Side-chain changes in a nanobody against a Toprim domain-containing protein

The target is a Toprim domain-containing protein from Enterobacterales: MMSLQEDNYLKYAESVAIRMSPVASTLGIAEGIETALSCKQVYGVNTWSTMNSGHMEKFLTPRGVKHLIIFTDMDWSATGHAAAMKCAHKNLLANNDLDKVSVRWPDFGDFNNLLQNGDQARELTFMKKQRETA

The starting nanobody, numbered sequentially rather than by an antibody scheme, is: QLQLQESGPGLVKPSETLSLTCTVSGGSISRLGGLWSWIRQPPGKGLEWIGHINSFENTDYNPSLKNRVTISVDTSKNQFSLKLSSVTAADTAVYYCARTIGPERKILSRGQGTLVTVSS

This is the structural model for those sequences.
């Protein structure tokens, strides 16, 4: 049985993201449902959809997530990267179980065509400094 | 063109650890998608999935082997590895490394395989 505190974190995450797969120690998010499904297929990472960039900016992980991976498209307007970096910033500062946050994007276009456009990706990873307990 | 090549000892004594390395060329484990997988075929039997690792070091193992299997990845060397502990004659098989995709484990690329014999 999940604790009441863990349930509240999960309820919040579900208010800004569609839980398409179980919580896992590595959890992905992407804006679109199609992108989330593609990332699950390609990387084997449970990936949720935030539906839009505004929800991505507000997303906070549920308990149990050690590594959050934010999948964003290569976008010349930088809108996706801006939302992804805001999301990363929030989760690095929030009270959670994370060890690290990554932002990952394809060399070209989006993850929906990854195998057709070359299936390589780029990544920035930020390590989360946990407070030491006595 | 992506190529996978198994390497490691062909003969392992019972109770010891089987250790294999897969070297990937023509693409980067860290940049490519895929599930970096180990599969084996015992003599006269079908293929058995051992487990896989993704580029984020998340692993999944065959439940029948789970307590004896470790799969690891070294992205700086573009390699991933298998360790299978406490081997017996039942572990004699041709071992393949592969790049697979999806829950059905569709094989996108596979090595030629290497025979490992467990024998005194």

Every structure and outcome here reflects a computed view of the interface, not a laboratory measurement.

Predicted affinity following R31G and G33S, both in CDR1, turns out far lower than for the starting design, our first baseline. Binder R31 forms a salt bridge with target D107 and hydrogen bonds with Q120 and A121, while binder G33 only grazes target V42 and Y43. The mutant cannot be placed reliably. Losing the arginine is a plausible cause, but the two changes are not separated.

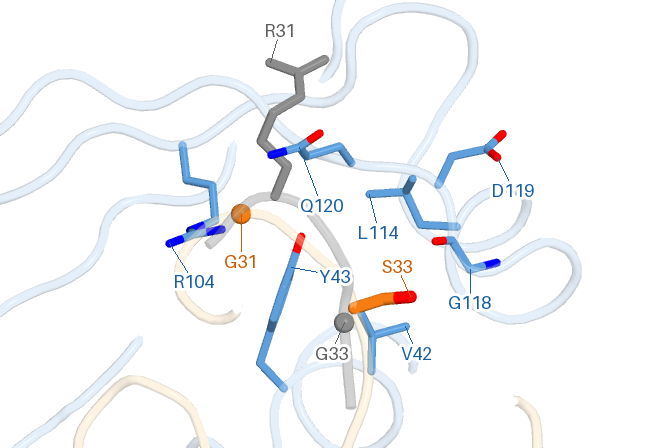
R31G and G33S near target V42, Y43, R104 and Q120, with old side chains gray, new ones orange and target residues blue. Dashes in these pictures mark polar contacts in a single prediction; the discussion ignores those that don't recur across predictions.

Modelling places F56L with P103A far below the baseline. In CDR2, F56 rests against target Y43, V45, H67, I69 and R104, whereas P103 in CDR3 hardly reaches target Q41. No dependable binding mode emerges. Leucine may cover this broad patch less well than an aromatic ring, though removing the proline could also loosen CDR3.

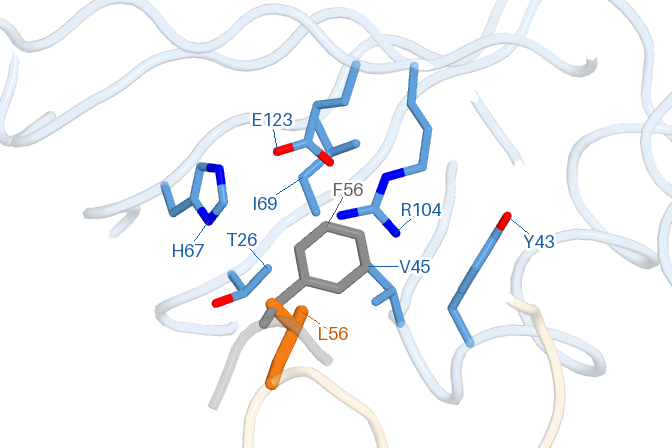
F56L among target Y43, V45, H67, I69 and R104.

The short version for S55I: binding is predicted to improve. Serine at this CDR2 position only brushes target R104, while isoleucine packs against target Y43, probably a good partner for a hydrophobic side chain. Elsewhere, binder R31 gains a backbone hydrogen bond to target R104, and binder F56 loses its packing there. This mutant becomes the baseline.

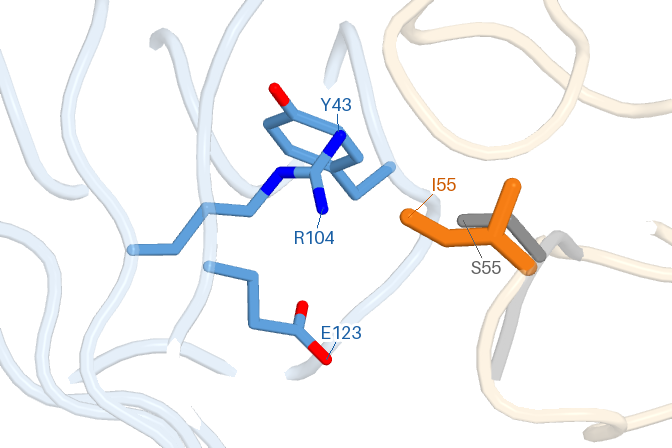
S55I beside target Y43, R104 and E123.

Computed affinity after G34Y and L35K is much lower. In CDR1, G34 makes a backbone-to-backbone hydrogen bond with target V42, and L35 lightly touches target V42, Y43 and G44. The mutant has no clear placement. A tyrosine may crowd the close approach of the backbones, but the added charge at 35 could also be responsible.

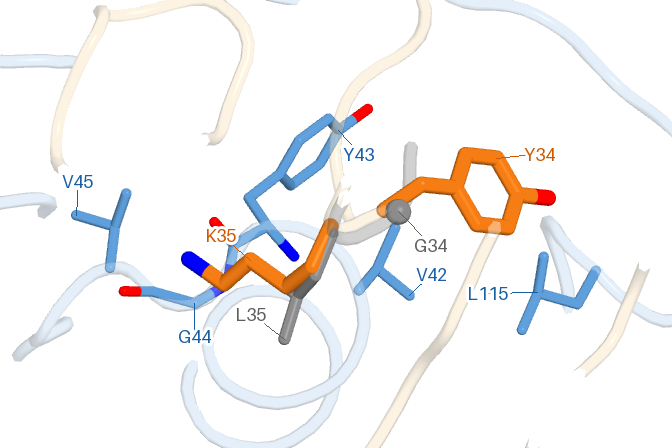
G34Y and L35K laid onto the baseline pose, near target V42, Y43, G44 and V45.

Against the target, G33D with F56L ranks far below the baseline in the prediction. The binder gains a charge beside target V42 and Y43 and loses the ring that lies on target Y43, V45, H67 and I69. Either could explain why no convincing complex appears. Both mutants containing F56L fare badly, but neither tests it alone.

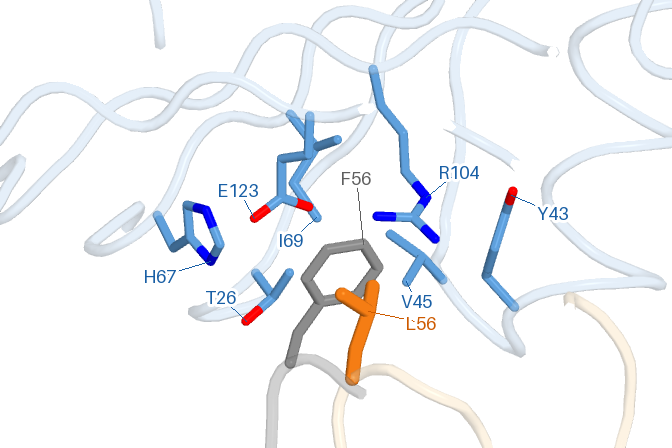
F56L facing target Y43, V45, H67 and I69.

For L35I, in short, expect much weaker binding. Binder L35 makes only glancing contact with target V42, Y43 and G44, yet its isomer leaves the binding mode uncertain. The contacts do not explain this. Isoleucine branches closer to the backbone, which might alter the shape of CDR1.

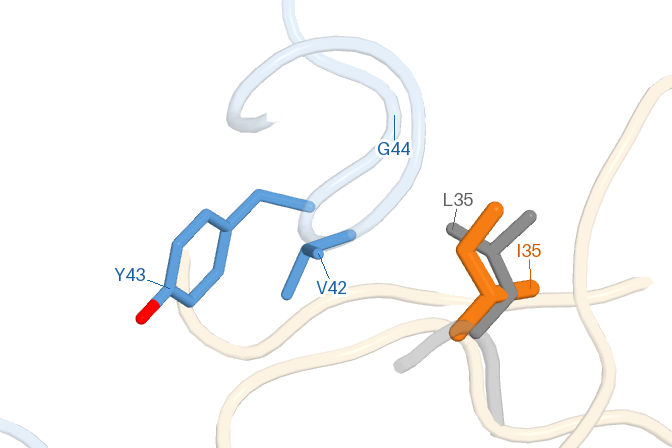
L35I superimposed on the baseline pose, beside target V42, Y43 and G44.

Predicted affinity following F56N and R99L falls steeply. Binder F56 covers the largely hydrophobic patch around target V45 and I69, while R99 in CDR3 merely skims target L115. The mutant's contacts cannot be read reliably. A small, polar asparagine seems a poor substitute for the ring, although R99L may contribute.

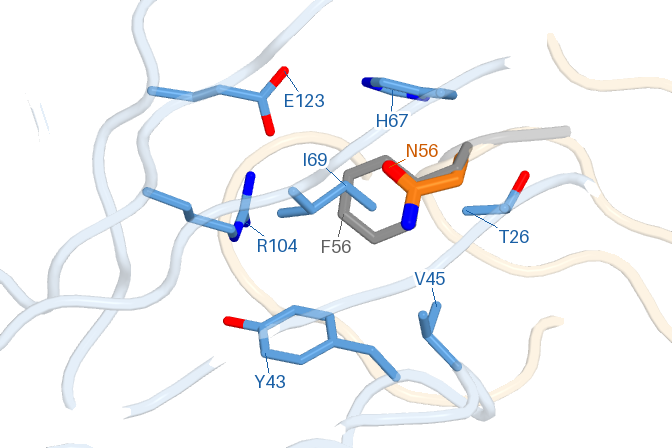
F56N laid onto the baseline pose, among target Y43, V45, H67 and I69.

The calculation puts L108V far below the baseline. L108 in CDR3 lies against target L115, a hydrophobic pairing of two leucines, and with valine the nanobody finds no settled position. Valine is also hydrophobic but is shorter, so reach may be what matters here.

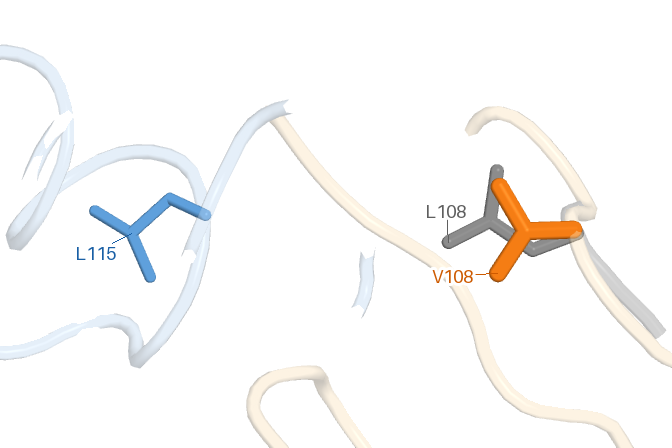
L108V next to target L115.

The brief verdict on S30T: much worse predicted binding. This CDR1 residue hydrogen bonds to target R104 through its backbone, and threonine keeps that bond. The contacts therefore leave the loss unexplained. Notice that a single added methyl group can be costly even when the visible interaction survives.

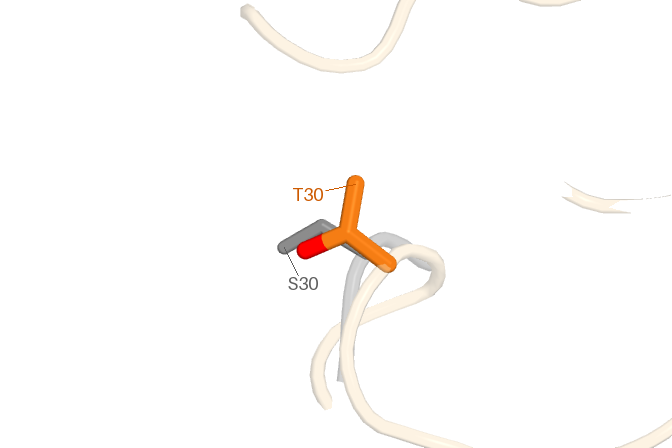
S30T, with no target residue close enough to be drawn.

Modelled affinity following G34P turns out far lower. Binder G34 bonds to the backbone of target V42, and the proline mutant yields no trustworthy arrangement. Proline lacks an amide hydrogen and restricts backbone angles, so it probably cannot reproduce the geometry that glycine allows.

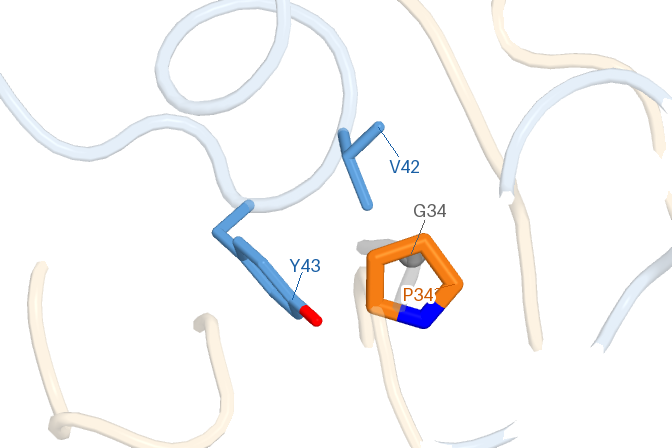
G34P beside target V42 and Y43.

I55F is predicted to sit far below the baseline. Binder I55 leans on target Y43, but with phenylalanine the complex is poorly defined. Since isoleucine outperforms both serine and phenylalanine, the site seems to suit a hydrophobic group of moderate size, and a rigid ring may not fit.

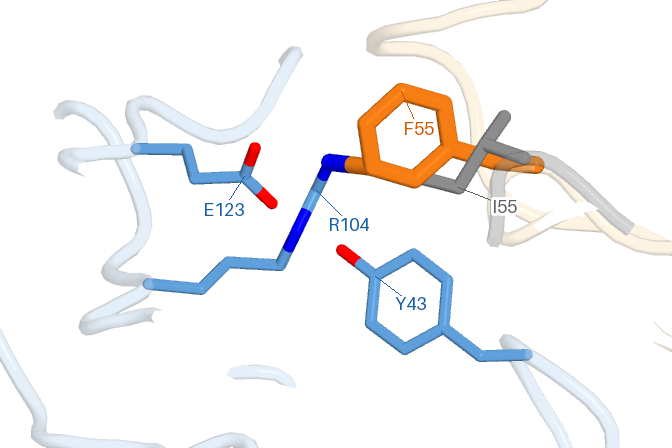
I55F near target Y43, R104 and E123.

The short version for G33K: binding is expected to be far worse. Binder G33 sits at the edge of contact with target V42 and Y43, and the lysine mutant has no reliable placement. Either its length or its charge could be unwelcome beside these largely nonpolar residues.

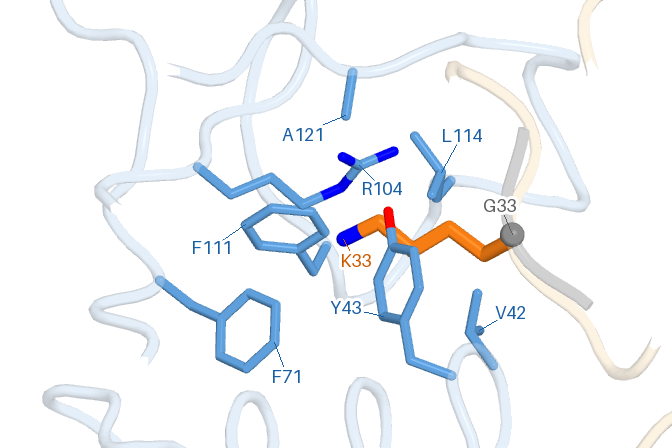
G33K laid onto the baseline pose, near target V42, Y43, F71, F111 and L114.

Affinity after I101N is computed to be much lower. I101 in CDR3 packs against target Q41 and V42, and with asparagine no clear binding mode remains. The two side chains are not far apart in size, which suggests that the loss of hydrophobic surface is the problem.

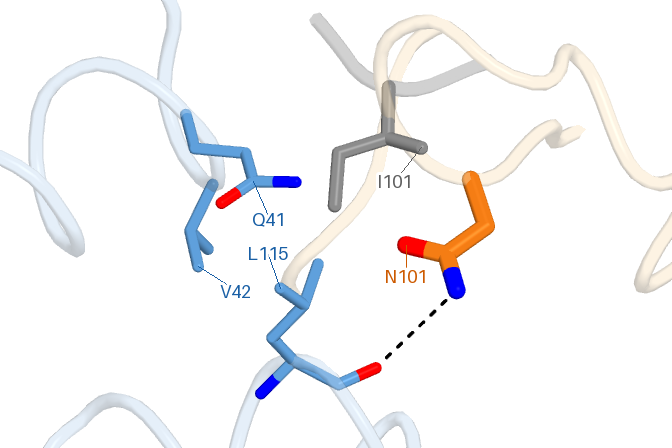
I101N with target Q41, V42 and L115.

Modelling of G33N places it far below the baseline. The slight contact of binder G33 with target V42 and Y43 gives way to an uncertain complex. Asparagine is neutral, so charge alone cannot account for the losses at this position. Burying a polar group without partners may be the shared cost.

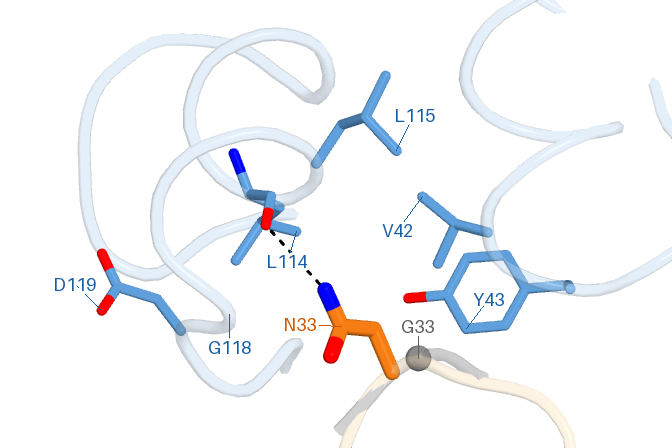
G33N among target V42, Y43, L114, L115 and D119.

For G33I with K106R, in short, the prediction is better binding. Where glycine scarcely touches, binder I33 nestles against target V42, Y43, L114, L115 and D119 and forms a backbone-to-backbone hydrogen bond with D119. In CDR3, K106 has no stable contact and R106 just reaches target L115. Binder R31 loses its backbone bond to target R104.

Position 33 evidently has room for a side chain, and its surroundings appear to prefer a hydrophobic one. The contacts point toward I33, but neither change is tested alone, so the gain belongs to the pair. Both are carried into the new baseline.

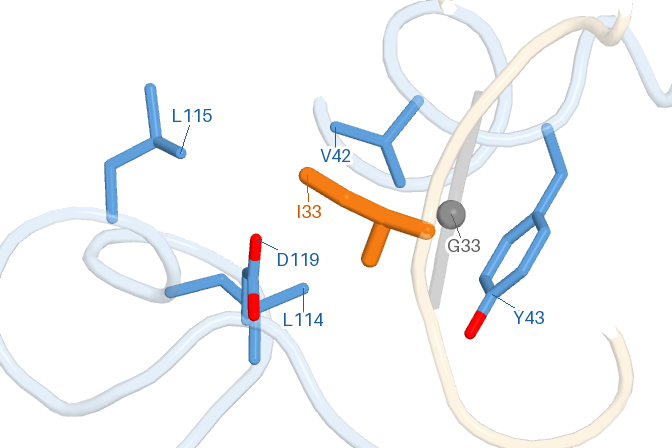
G33I among target V42, Y43, L114, L115 and D119.

Predicted affinity following R99K turns out about unchanged. In the current baseline, binder R99 forms a salt bridge with target D119. Lysine makes no lasting contact, and binder L32 also loses its packing against D119. The bridge may add little, as is common when water competes for charged groups. The baseline keeps R99.

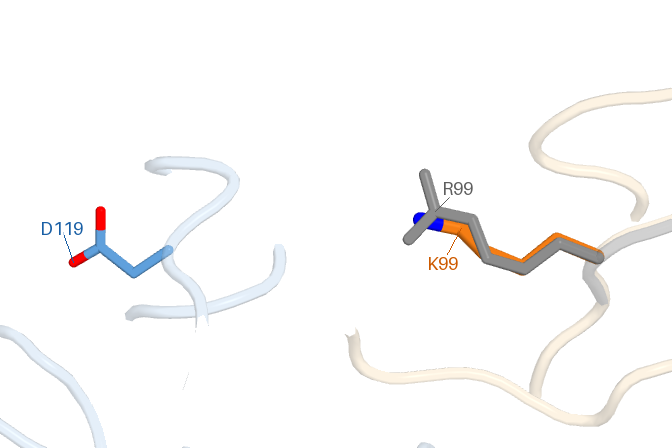
R99K near target D119.

The prediction places F56Y far above the baseline. Binder F56 packs against target Y43, V45, H67, I69 and R104. Tyrosine keeps V45, H67 and I69, exchanges the others for target T26 and E123, and hydrogen bonds to E123. Binder R31 also regains its backbone bond to target R104, and binder N54 gains a bond to the backbone of target G44. The hydroxyl plausibly adds a polar anchor while the ring still covers the hydrophobic patch. This mutant becomes the baseline.

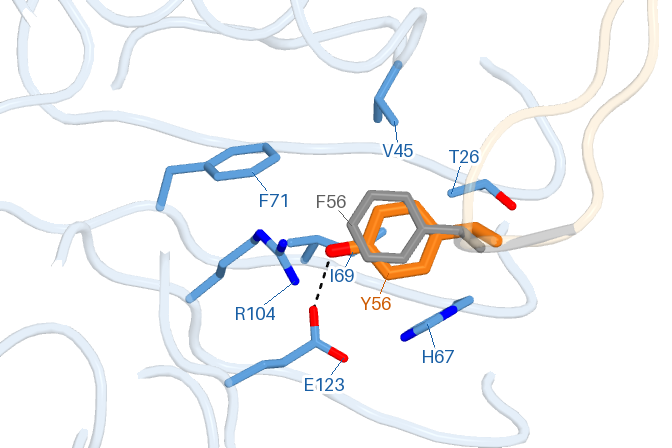
F56Y with target T26, V45, H67, I69 and E123.

The brief verdict on L35A: far weaker predicted binding. Binder L35 still only grazes target V42, Y43 and G44, yet the alanine mutant cannot be positioned with any certainty. Direct contacts again offer little explanation. With isoleucine and alanine both faring badly, leucine's particular shape may support the nanobody's own loop structure.

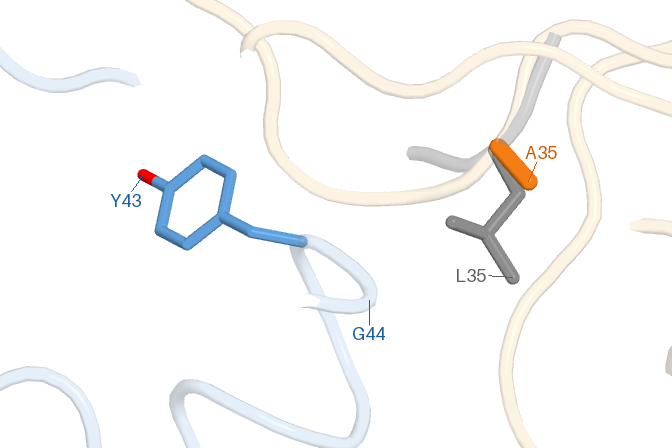
L35A superimposed on the baseline pose, beside target Y43 and G44.

The best design overall carries G33I, S55I, F56Y and K106R, and is predicted to bind far better than the start, with a confidently modelled interface: QLQLQESGPGLVKPSETLSLTCTVSGGSISRLIGLWSWIRQPPGKGLEWIGHINIYENTDYNPSLKNRVTISVDTSKNQFSLKLSSVTAADTAVYYCARTIGPERRILSRGQGTLVTVSS

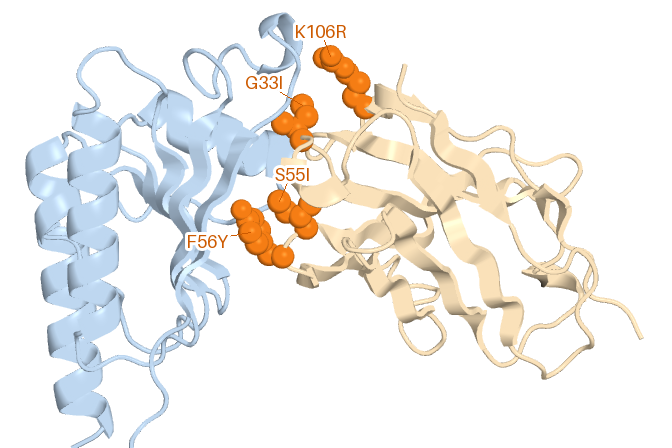
The whole final complex, with the target pale blue, the binder pale orange and the side chains that differ from the start as orange spheres.

For this target, the predictions favor a binder that surrounds target V42, Y43 and L115 with closely fitted aliphatic side chains. That means isoleucine at binder positions 55 and 101, leucine at 108, and isoleucine at 33, which is tested only alongside R106. At 56 they favor tyrosine, which lies on target V45, H67 and I69 while hydrogen bonding to E123.

Polar contacts frame this packing. The favored design keeps R31 paired with target D107, and uses the backbones of binder S30, G34 and G102 to bond with target R104, V42 and Q41, respectively. The salt bridge from binder R99 appears less important, since lysine does about as well without it.

The predictions argue against polar or charged side chains at binder position 33, asparagine at 101, proline in place of G34, a bulky ring at 55 and a shorter side chain at 108. They also favor leaving binder S30 and L35 alone, because even conservative changes there carry a large predicted cost that their target contacts would not lead us to expect.